# A nanobody against a campanulid longin domain-containing protein

The target was a longin domain-containing protein from campanulids.

Target sequence: MVKLTIVGRVSDGLPLAKGPRYVDEENHNFAIYKQQGEFILQEISREALPPLRMIIRVDHHCLSYMVENGICFITLCDSSYPRKLAFHYLQDLQKEFEKFERSLIDKITKPYSFVKFGNSVFEVI

Starting nanobody, numbered sequentially rather than by an antibody scheme: QVQLVESGGRLVQTGGSLRLSCAASGDTSILGAMGWFRQAPGKEREFVAAIDLSTGIEYYADSVAGRFTISRDNAKNTVALQMNSLKPEDTAIYYCAARLKDSLRFKFGYWGQGTQVTVSS

Co-folded model of the target and the binder:
């Protein structure tokens, strides 16, 4: 099962959007998942991780990421989640992201403030 | 001051399995990660898998995820790559590589001589 998704800008490591928006329980597992995704984004921004399609196995879950046109798409899934489905999901997110004007993206300066993407994309998927 | 020696490369059939091993010797305490790269004829060397030697976190390229598993034996300074469900496109020279604890992050500075893996149809 997909537990968390983060879309971020590589140039400065800024997280732009996250999902799923609705199932935000009050447990700190979500906070840990978010920290792990933000760490991966920062590592890609610092070139500590390559701008490739990668799977990172941590404890009982996997983070999968891909980078396209300076934007990173990261998802955290159960270790049993099919890896090809994870990348298919990320590719779908990338297609939806490209529908937005780059000038709009470039103006974002606050974490998780690209609410248009979160509202329209994560609710449909 | 660090030597990496690969072993285990050979000819296998499509769908088969193979286990590569890499032994590190010398001043191994300076190493932060070990992993595998591969190079097919006429292609650029590409990342396959790596393991962080302090945290045990495993990193995989998309093309091998779910089929290959990296593991380590810290007591022997060895890293292994278990390769399952092999395909002809996995044919390459496989290089063991190691990264210093304090180097630029995704830069491997030590390399083995390589071991040939050939996957026949």
């Amino acid at each position: 099962m997909v537990k968390l998704t983060i879309v971020g800008r590589v140039s400065d490591g800024l997280p732009l959007a996250k999902g799923p928006r609705y199932v935000d329980e009050e447990n700190h597992n979500f906070a840990i998942y978010k920290q792990q995704g933000e760490f991966i984004l920062q590592e890609i921004s610092r070139e500590a991780l390559p701008p490739l399609r990668m799977i990172i196995r941590v404890d009982h879950h996997c983070l999968s990421y891909m980078v396209e046109n300076g934007i990173c798409f990261i998802t955290l899934c159960d270790s049993s989640y099919p890896r090809k489905l994870a990348f298919h999901y990320l590719q779908d997110l990338q297609k939806e992201f490209e529908k937005f004007e780059r000038s709009l993206i470039d103006k974002i300066t606050k974490p998780y403030s690209f609410v248009k993407f979160g509202n329209s994309v994560f609710e449909v998927i | 001051q660090v030597q990496l020696v690969e072993s285990g490369g050979r000819l296998v059939q499509t769908g088969g399995s193979l286990r590569l091993s890499c032994a590190a010797s010398g001043d191994t305490s300076i190493l932060g990660a070990m992993g595998w790269f591969r190079q097919a004829p006429g292609k650029e060397r590409e990342f396959v898998a790596a393991i962080d030697l302090s945290t045990g976190i495993e990193y995989y390229a998309d093309s091998v995820a779910g089929r290959f598993t990296i593991s380590r034996d810290n007591a022997k300074n060895t890293v292994a790559l278990q390769m399952n469900s092999l395909k002809p496109e996995d044919t390459a020279i496989y290089y063991c590589a190691a990264r210093l604890k304090d180097s630029l992050r995704f830069k491997f500075g030590y390399w083995g001589q390589g071991t040939q893996v050939t996957v026949s149809s």

Nothing here was measured: the structures were computed, and the effect of each substitution was judged from how a prediction model scored the interface.

## CDR2, CDR3 and the target's 46–58 stretch

The first variant changed the binder's I to D at position 57, Y to E at position 59 and R to T at position 105. In the starting design, I57 had packed on target V58, Y59 had lain against target L49, M54 and I56, and R105 had only grazed target E47 and A48. The variant was far less likely to bind, by the model, which could not place it reliably. Two carboxylates facing nonpolar side chains were a plausible cause, though the three effects could not be separated.

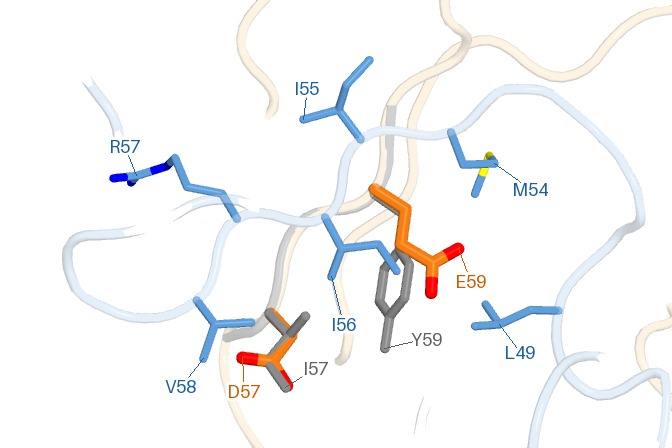
Y to E at position 59 and I to D at position 57 near target L49 and M54 to V58, with the variant laid onto the earlier pose (old side chains gray, new ones orange, target blue). Dashes in these pictures mark polar contacts in a single prediction; the text goes by what most predictions agree on, which may be fewer bonds.

The next substitution was F to W at position 106 in CDR3, where the phenyl ring had packed on target P50 alone. It was predicted to improve binding, and this variant became the parent, the best design so far and the base for further changes. W106 packed on target A48, L49, P50 and M54 and formed a backbone-to-backbone hydrogen bond with E47. The larger indole probably spanned the gap between the target's loop and its neighbouring strand.

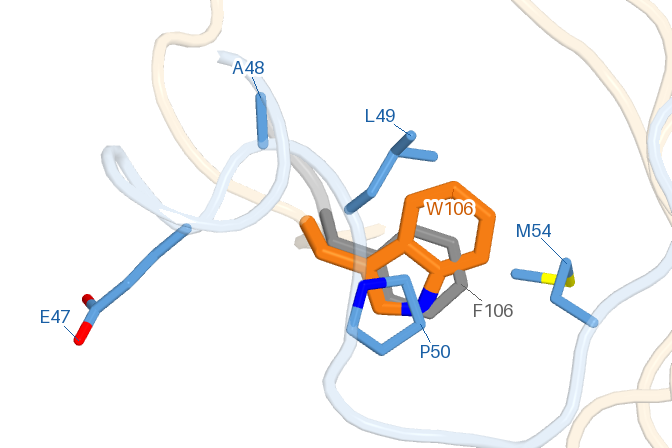
F to W at position 106, with target E47, A48, L49, P50 and M54.

Changing W to G at position 106 removed the side chain that lay across target A48 to P50 and M54. The result was far inferior by the score. G106 only brushed target R46 to A48. New hydrogen bonds from binder R99 to target A48 and from binder S103 to target R46 apparently could not repay the lost packing.

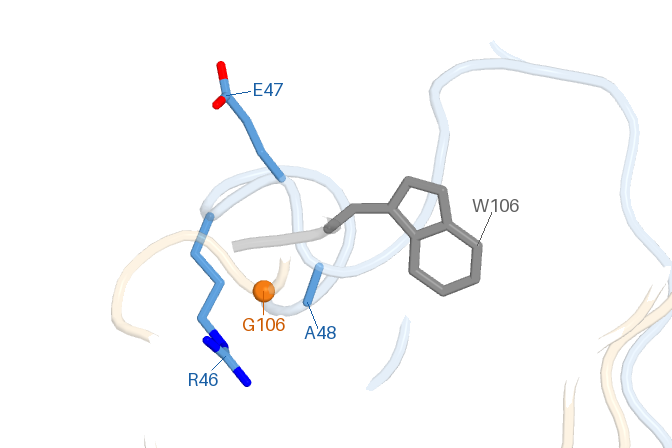
W to G at position 106 near target R46, E47 and A48, with the old binder laid onto the new pose.

Another variant carried only I to D at position 57, replacing the CDR2 residue that rested on target V58. It was expected to be a much weaker binder, and no dependable pose emerged. Aspartate gives up water at a high cost, and a valine offers nothing to pair with its charge. This substitution alone could have accounted for the first variant's result.

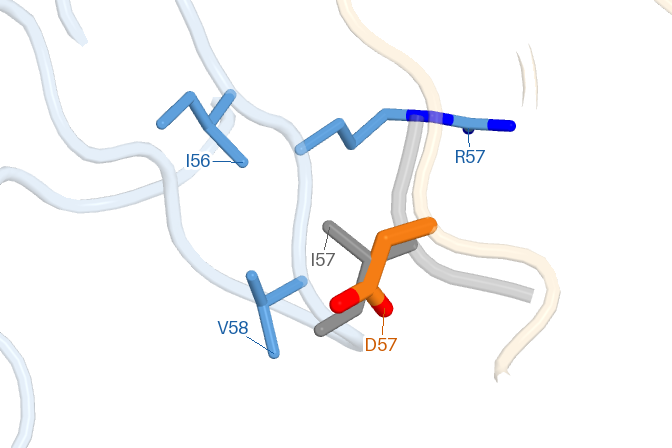
I to D at position 57, with target I56, R57 and V58.

E to H at position 58 was combined with W to E at position 106. Binder E58 had held target R57 through a backbone hydrogen bond, packing and a salt bridge, while W106 had covered the loop and M54. Predicted binding was about unchanged, and the parent was retained. The nanobody sat in a different pose, with H58 just reaching target R57 and V58, and E106 making a backbone hydrogen bond to R46. The tie therefore said little about what either position tolerated in the parent's pose.

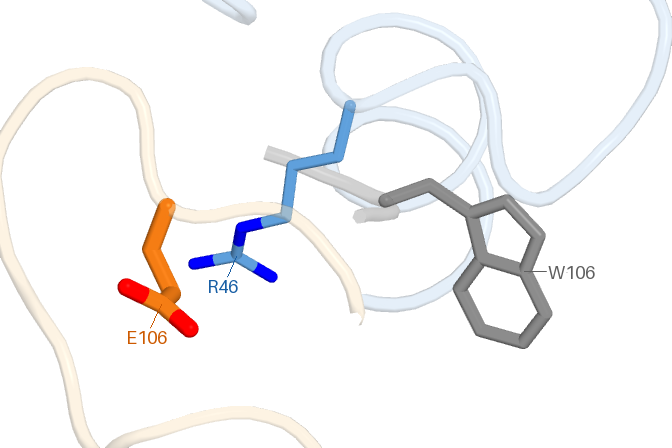
W to E at position 106 near target R46, with the old binder laid onto the new pose.

Y to V at position 59 came with L to A at position 104. In this parent, Y59 had packed on target L49 and I56, and the backbone of L104 had hydrogen-bonded to target R46. The pair was predicted to impair binding severely and left the pose uncertain. Shortening both side chains may have removed support from CDR2 and CDR3 at once.

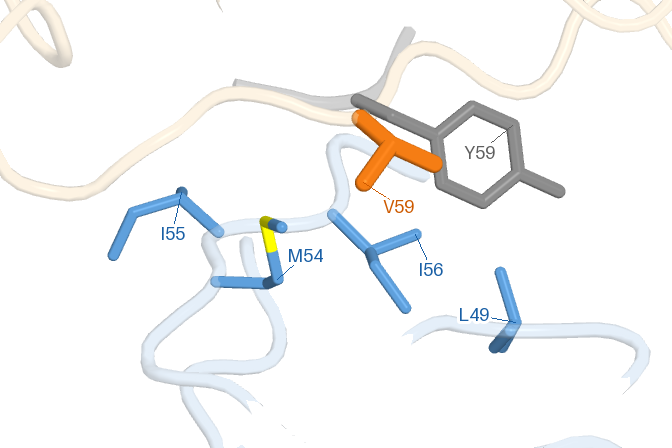
Y to V at position 59, with target L49, M54, I55 and I56.

## The edges of the interface

One variant paired S to A at position 54 with L to T at position 104. Binder S54 had made no consistent target contact, and L104 had contributed its backbone hydrogen bond to target R46. This design was superior by the score and became the parent. A54 also stayed clear of the target, while T104 only skimmed R46, E47 and A48. The contacts did not explain the gain, and neither substitution could be credited alone.

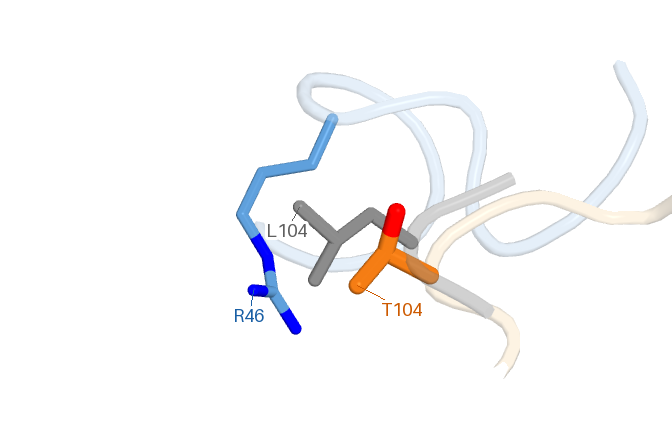
L to T at position 104, with target R46.

Next came G to K at position 32, I to T at position 57 and R to K at position 105. G32, in CDR1, had lacked a regular contact, and I57 had packed on target V58. R105 had by then formed a salt bridge with target E47 and a hydrogen bond to the backbone of R46. The model rated the variant more likely to bind, so all three substitutions were carried forward.

K105 kept the salt bridge, T57 lightly touched target I56 to V58, and K32 made no lasting contact. Nothing in these contacts accounted for the improvement. Still, position 57 accepted a neutral polar residue here, suggesting that aspartate's problem had been its charge more than the lost packing.

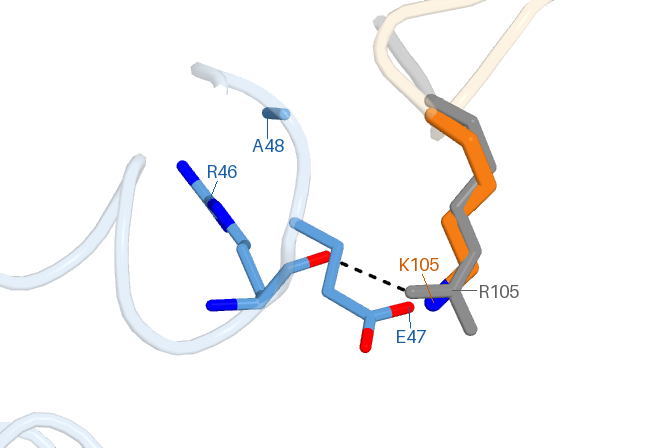
R to K at position 105, with target R46, E47 and A48.

## CDR2 along the target's strand

Y to N at position 59 replaced the ring that lay on target L49, M54 and I56. The variant was expected to be a weaker binder than the parent. N59 reached only M54, and binder W106 lost its own contact with that methionine. A short polar amide probably covered this hydrophobic patch poorly, and the two binder aromatics may have supported each other around M54.

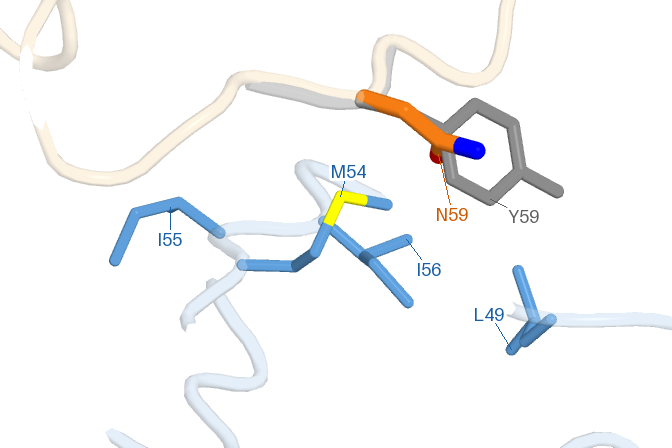
Y to N at position 59, with target L49, M54, I55 and I56.

Three neighbours were then changed together: T to R at position 57, E to K at position 58 and Y to L at position 59. T57 had been a marginal contact, E58 had been paired with target R57, and Y59 had covered target L49, M54 and I56. By the score, the variant fell far below the parent.

The binder's new R57 packed on target V58, K58 kept only the backbone hydrogen bond, and L59 no longer reached L49. The salt bridge from binder D62 to target R53 also disappeared, as did the contact of W106 with M54. Added positive charge beside target R57 probably contributed, but its effect could not be separated from the loss of the tyrosine.

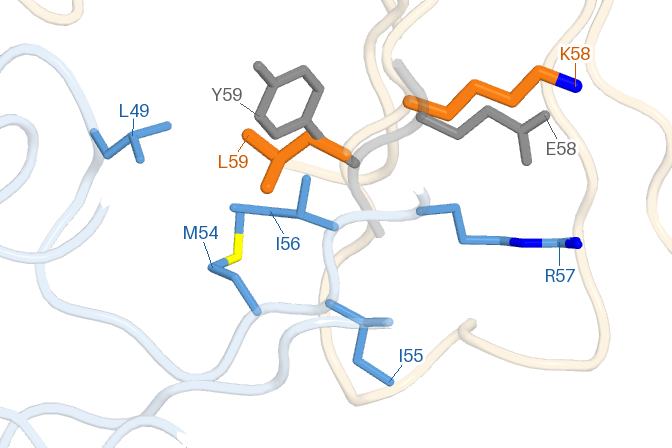
Y to L at position 59 and E to K at position 58, with target L49 and M54 to R57.

## CDR3 over the target's loop

T to I at position 104 altered a residue that only skimmed target R46, E47 and A48. It made no appreciable difference to predicted binding and was not kept. I104 was similarly distant from R46 and A48, so its extra hydrophobic surface likely had little to pack against.

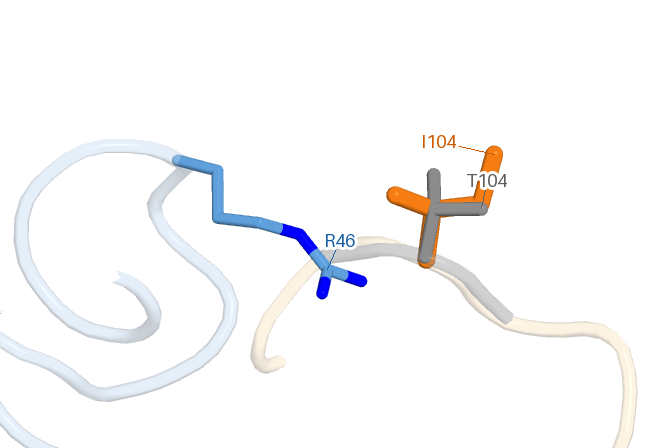
T to I at position 104, with target R46.

W to I at position 106 put a branched aliphatic group where the indole had met target A48, L49, P50 and M54. The model judged this variant much less likely to bind. I106 retained the loop contacts and the backbone hydrogen bond to E47 but fell short of M54. Binder Y60 gained packing on target R57, and K105 on target E47, without making up the difference. Hydrophobicity alone seemed insufficient without tryptophan's reach.

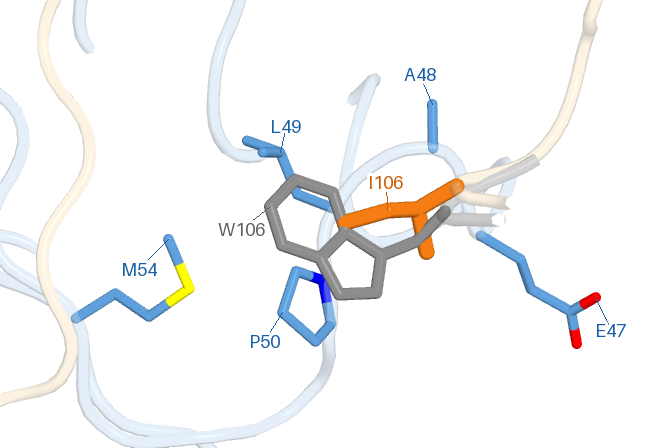
W to I at position 106, with target E47, A48, L49, P50 and M54.

A broader CDR3 variant carried R to P at position 99, K to F at position 105 and W to Y at position 106. R99 had grazed target A48, K105 had formed the salt bridge with E47, and W106 had bridged loop and strand. A large loss of binding was predicted. P99 had no stable contact, F105 brushed A48 and L49, and Y106 packed only on P50, although binder A65 gained a backbone hydrogen bond to target R83. Lost charge pairing, reduced packing and a loop constrained by proline could each have contributed.

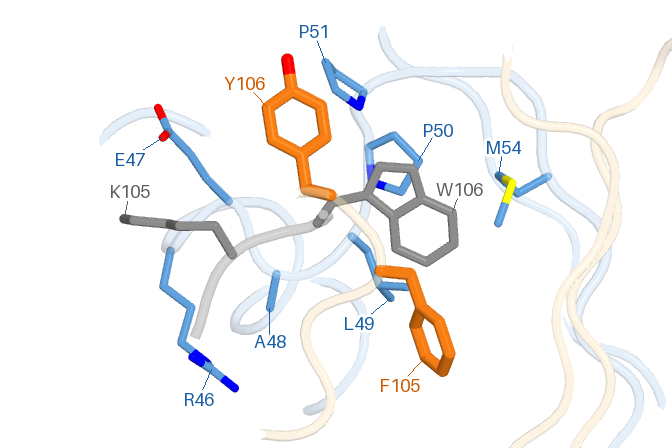
W to Y at position 106 and K to F at position 105, with target R46 to P51 and M54.

W to Y at position 106 was also made alone, replacing the indole on target A48 to P50 and M54. This variant was far inferior by the score. Like isoleucine, Y106 kept the E47 hydrogen bond and the loop packing but missed M54. A single aromatic ring appeared too narrow to cover both surfaces.

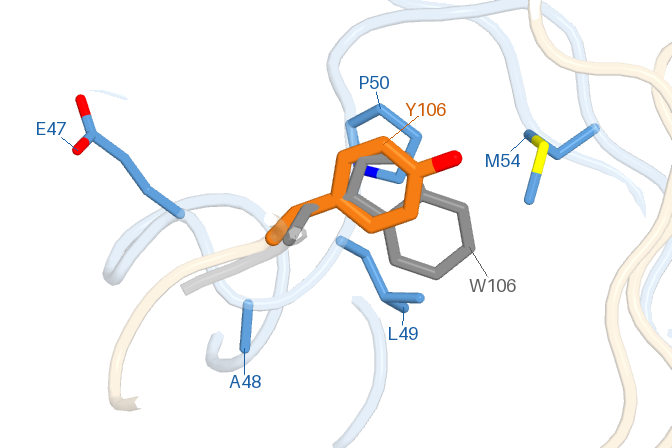
W to Y at position 106, with target E47, A48, L49, P50 and M54.

## The surface around target M54 and A48

Y to V at position 59, this time without a second substitution, shortened the side chain on target L49, M54 and I56. It was predicted to impair binding. V59 packed on I56 only. Since both nonpolar valine and polar asparagine fell behind tyrosine, the position probably needed size to span the patch.

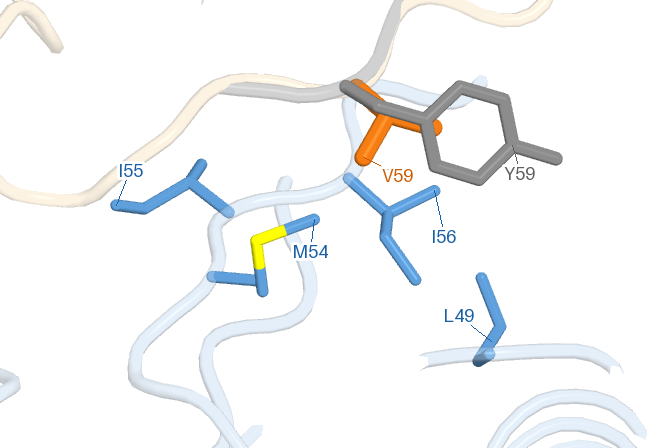
Y to V at position 59, with target L49, M54, I55 and I56.

Y to W at position 59 was combined with W to F at position 106, changing both aromatics that touched target L49 and M54. The expected result was a much weaker binder. W59 kept the tyrosine's packing partners, but F106 held only the loop and missed M54, and binder D62 lost its salt bridge to target R53. Phenylalanine's shortfall matched the other results at position 106, so the effect of W59 itself remained unknown.

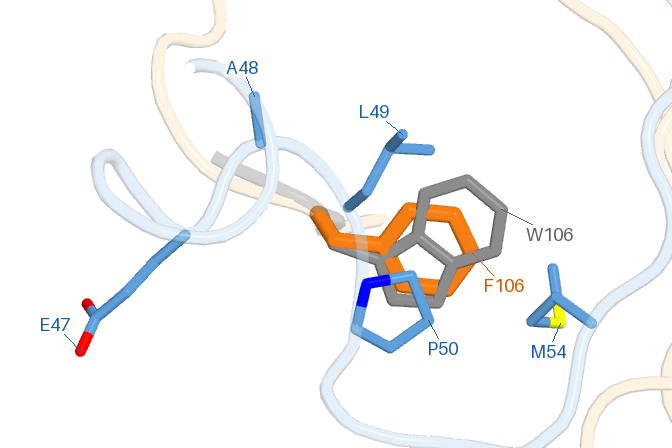
W to F at position 106, with target E47, A48, L49, P50 and M54.

R to L at position 99 was tested with S to A at position 103. R99 had just reached target A48, and S103 had made no persistent contact. The variant was about as likely to bind as the parent, by the model, and was not adopted. Neither new residue held a target contact, consistent with both positions being peripheral.

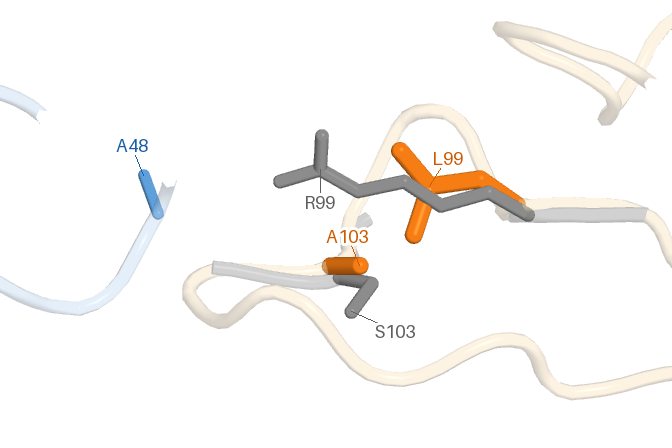
R to L at position 99 and S to A at position 103, with target A48.

## What the predictions favored

The best design carried G to K at position 32, S to A at position 54, I to T at position 57, L to T at position 104, R to K at position 105 and F to W at position 106. It was far superior to the start by the score, and its interface was predicted with confidence.

Final sequence: QVQLVESGGRLVQTGGSLRLSCAASGDTSILKAMGWFRQAPGKEREFVAAIDLATGTEYYADSVAGRFTISRDNAKNTVALQMNSLKPEDTAIYYCAARLKDSTKWKFGYWGQGTQVTVSS

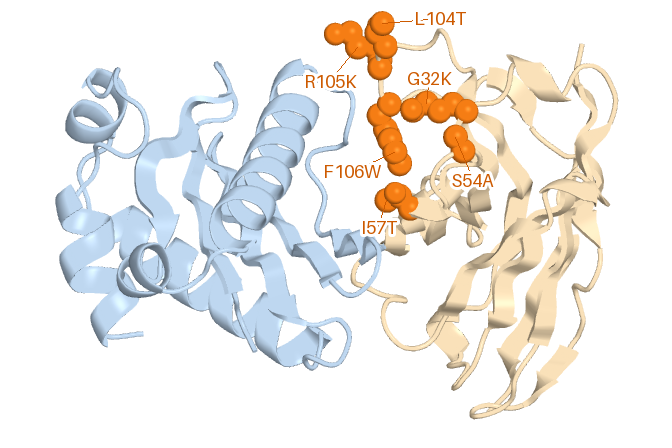
The whole final complex, with the target pale blue, the binder pale orange and the side chains that differ from the start as orange spheres.

The predictions favored two large aromatics on the target's hydrophobic surface. Tryptophan at binder position 106 covered A48, L49 and P50 while reaching M54, and tyrosine at position 59 spanned L49, M54 and I56.

Around them, binder E58, Y60 and D62 hydrogen-bonded backbone to backbone with target R57, I55 and R53. The modelled charges were complementary, with acids at 58 and 62 facing target R57 and R53, and a base at 105 facing E47. Framework F47 packed on target L52 and M54, A65 on I55, and D62 on F87. None of these charge pairs or framework contacts was tested in isolation.

Binder positions 99, 103 and 104 appeared more permissive, and position 57 accepted isoleucine or threonine. In this pose, the predictions argued against aspartate at 57, short side chains at 59, and anything smaller than tryptophan at 106.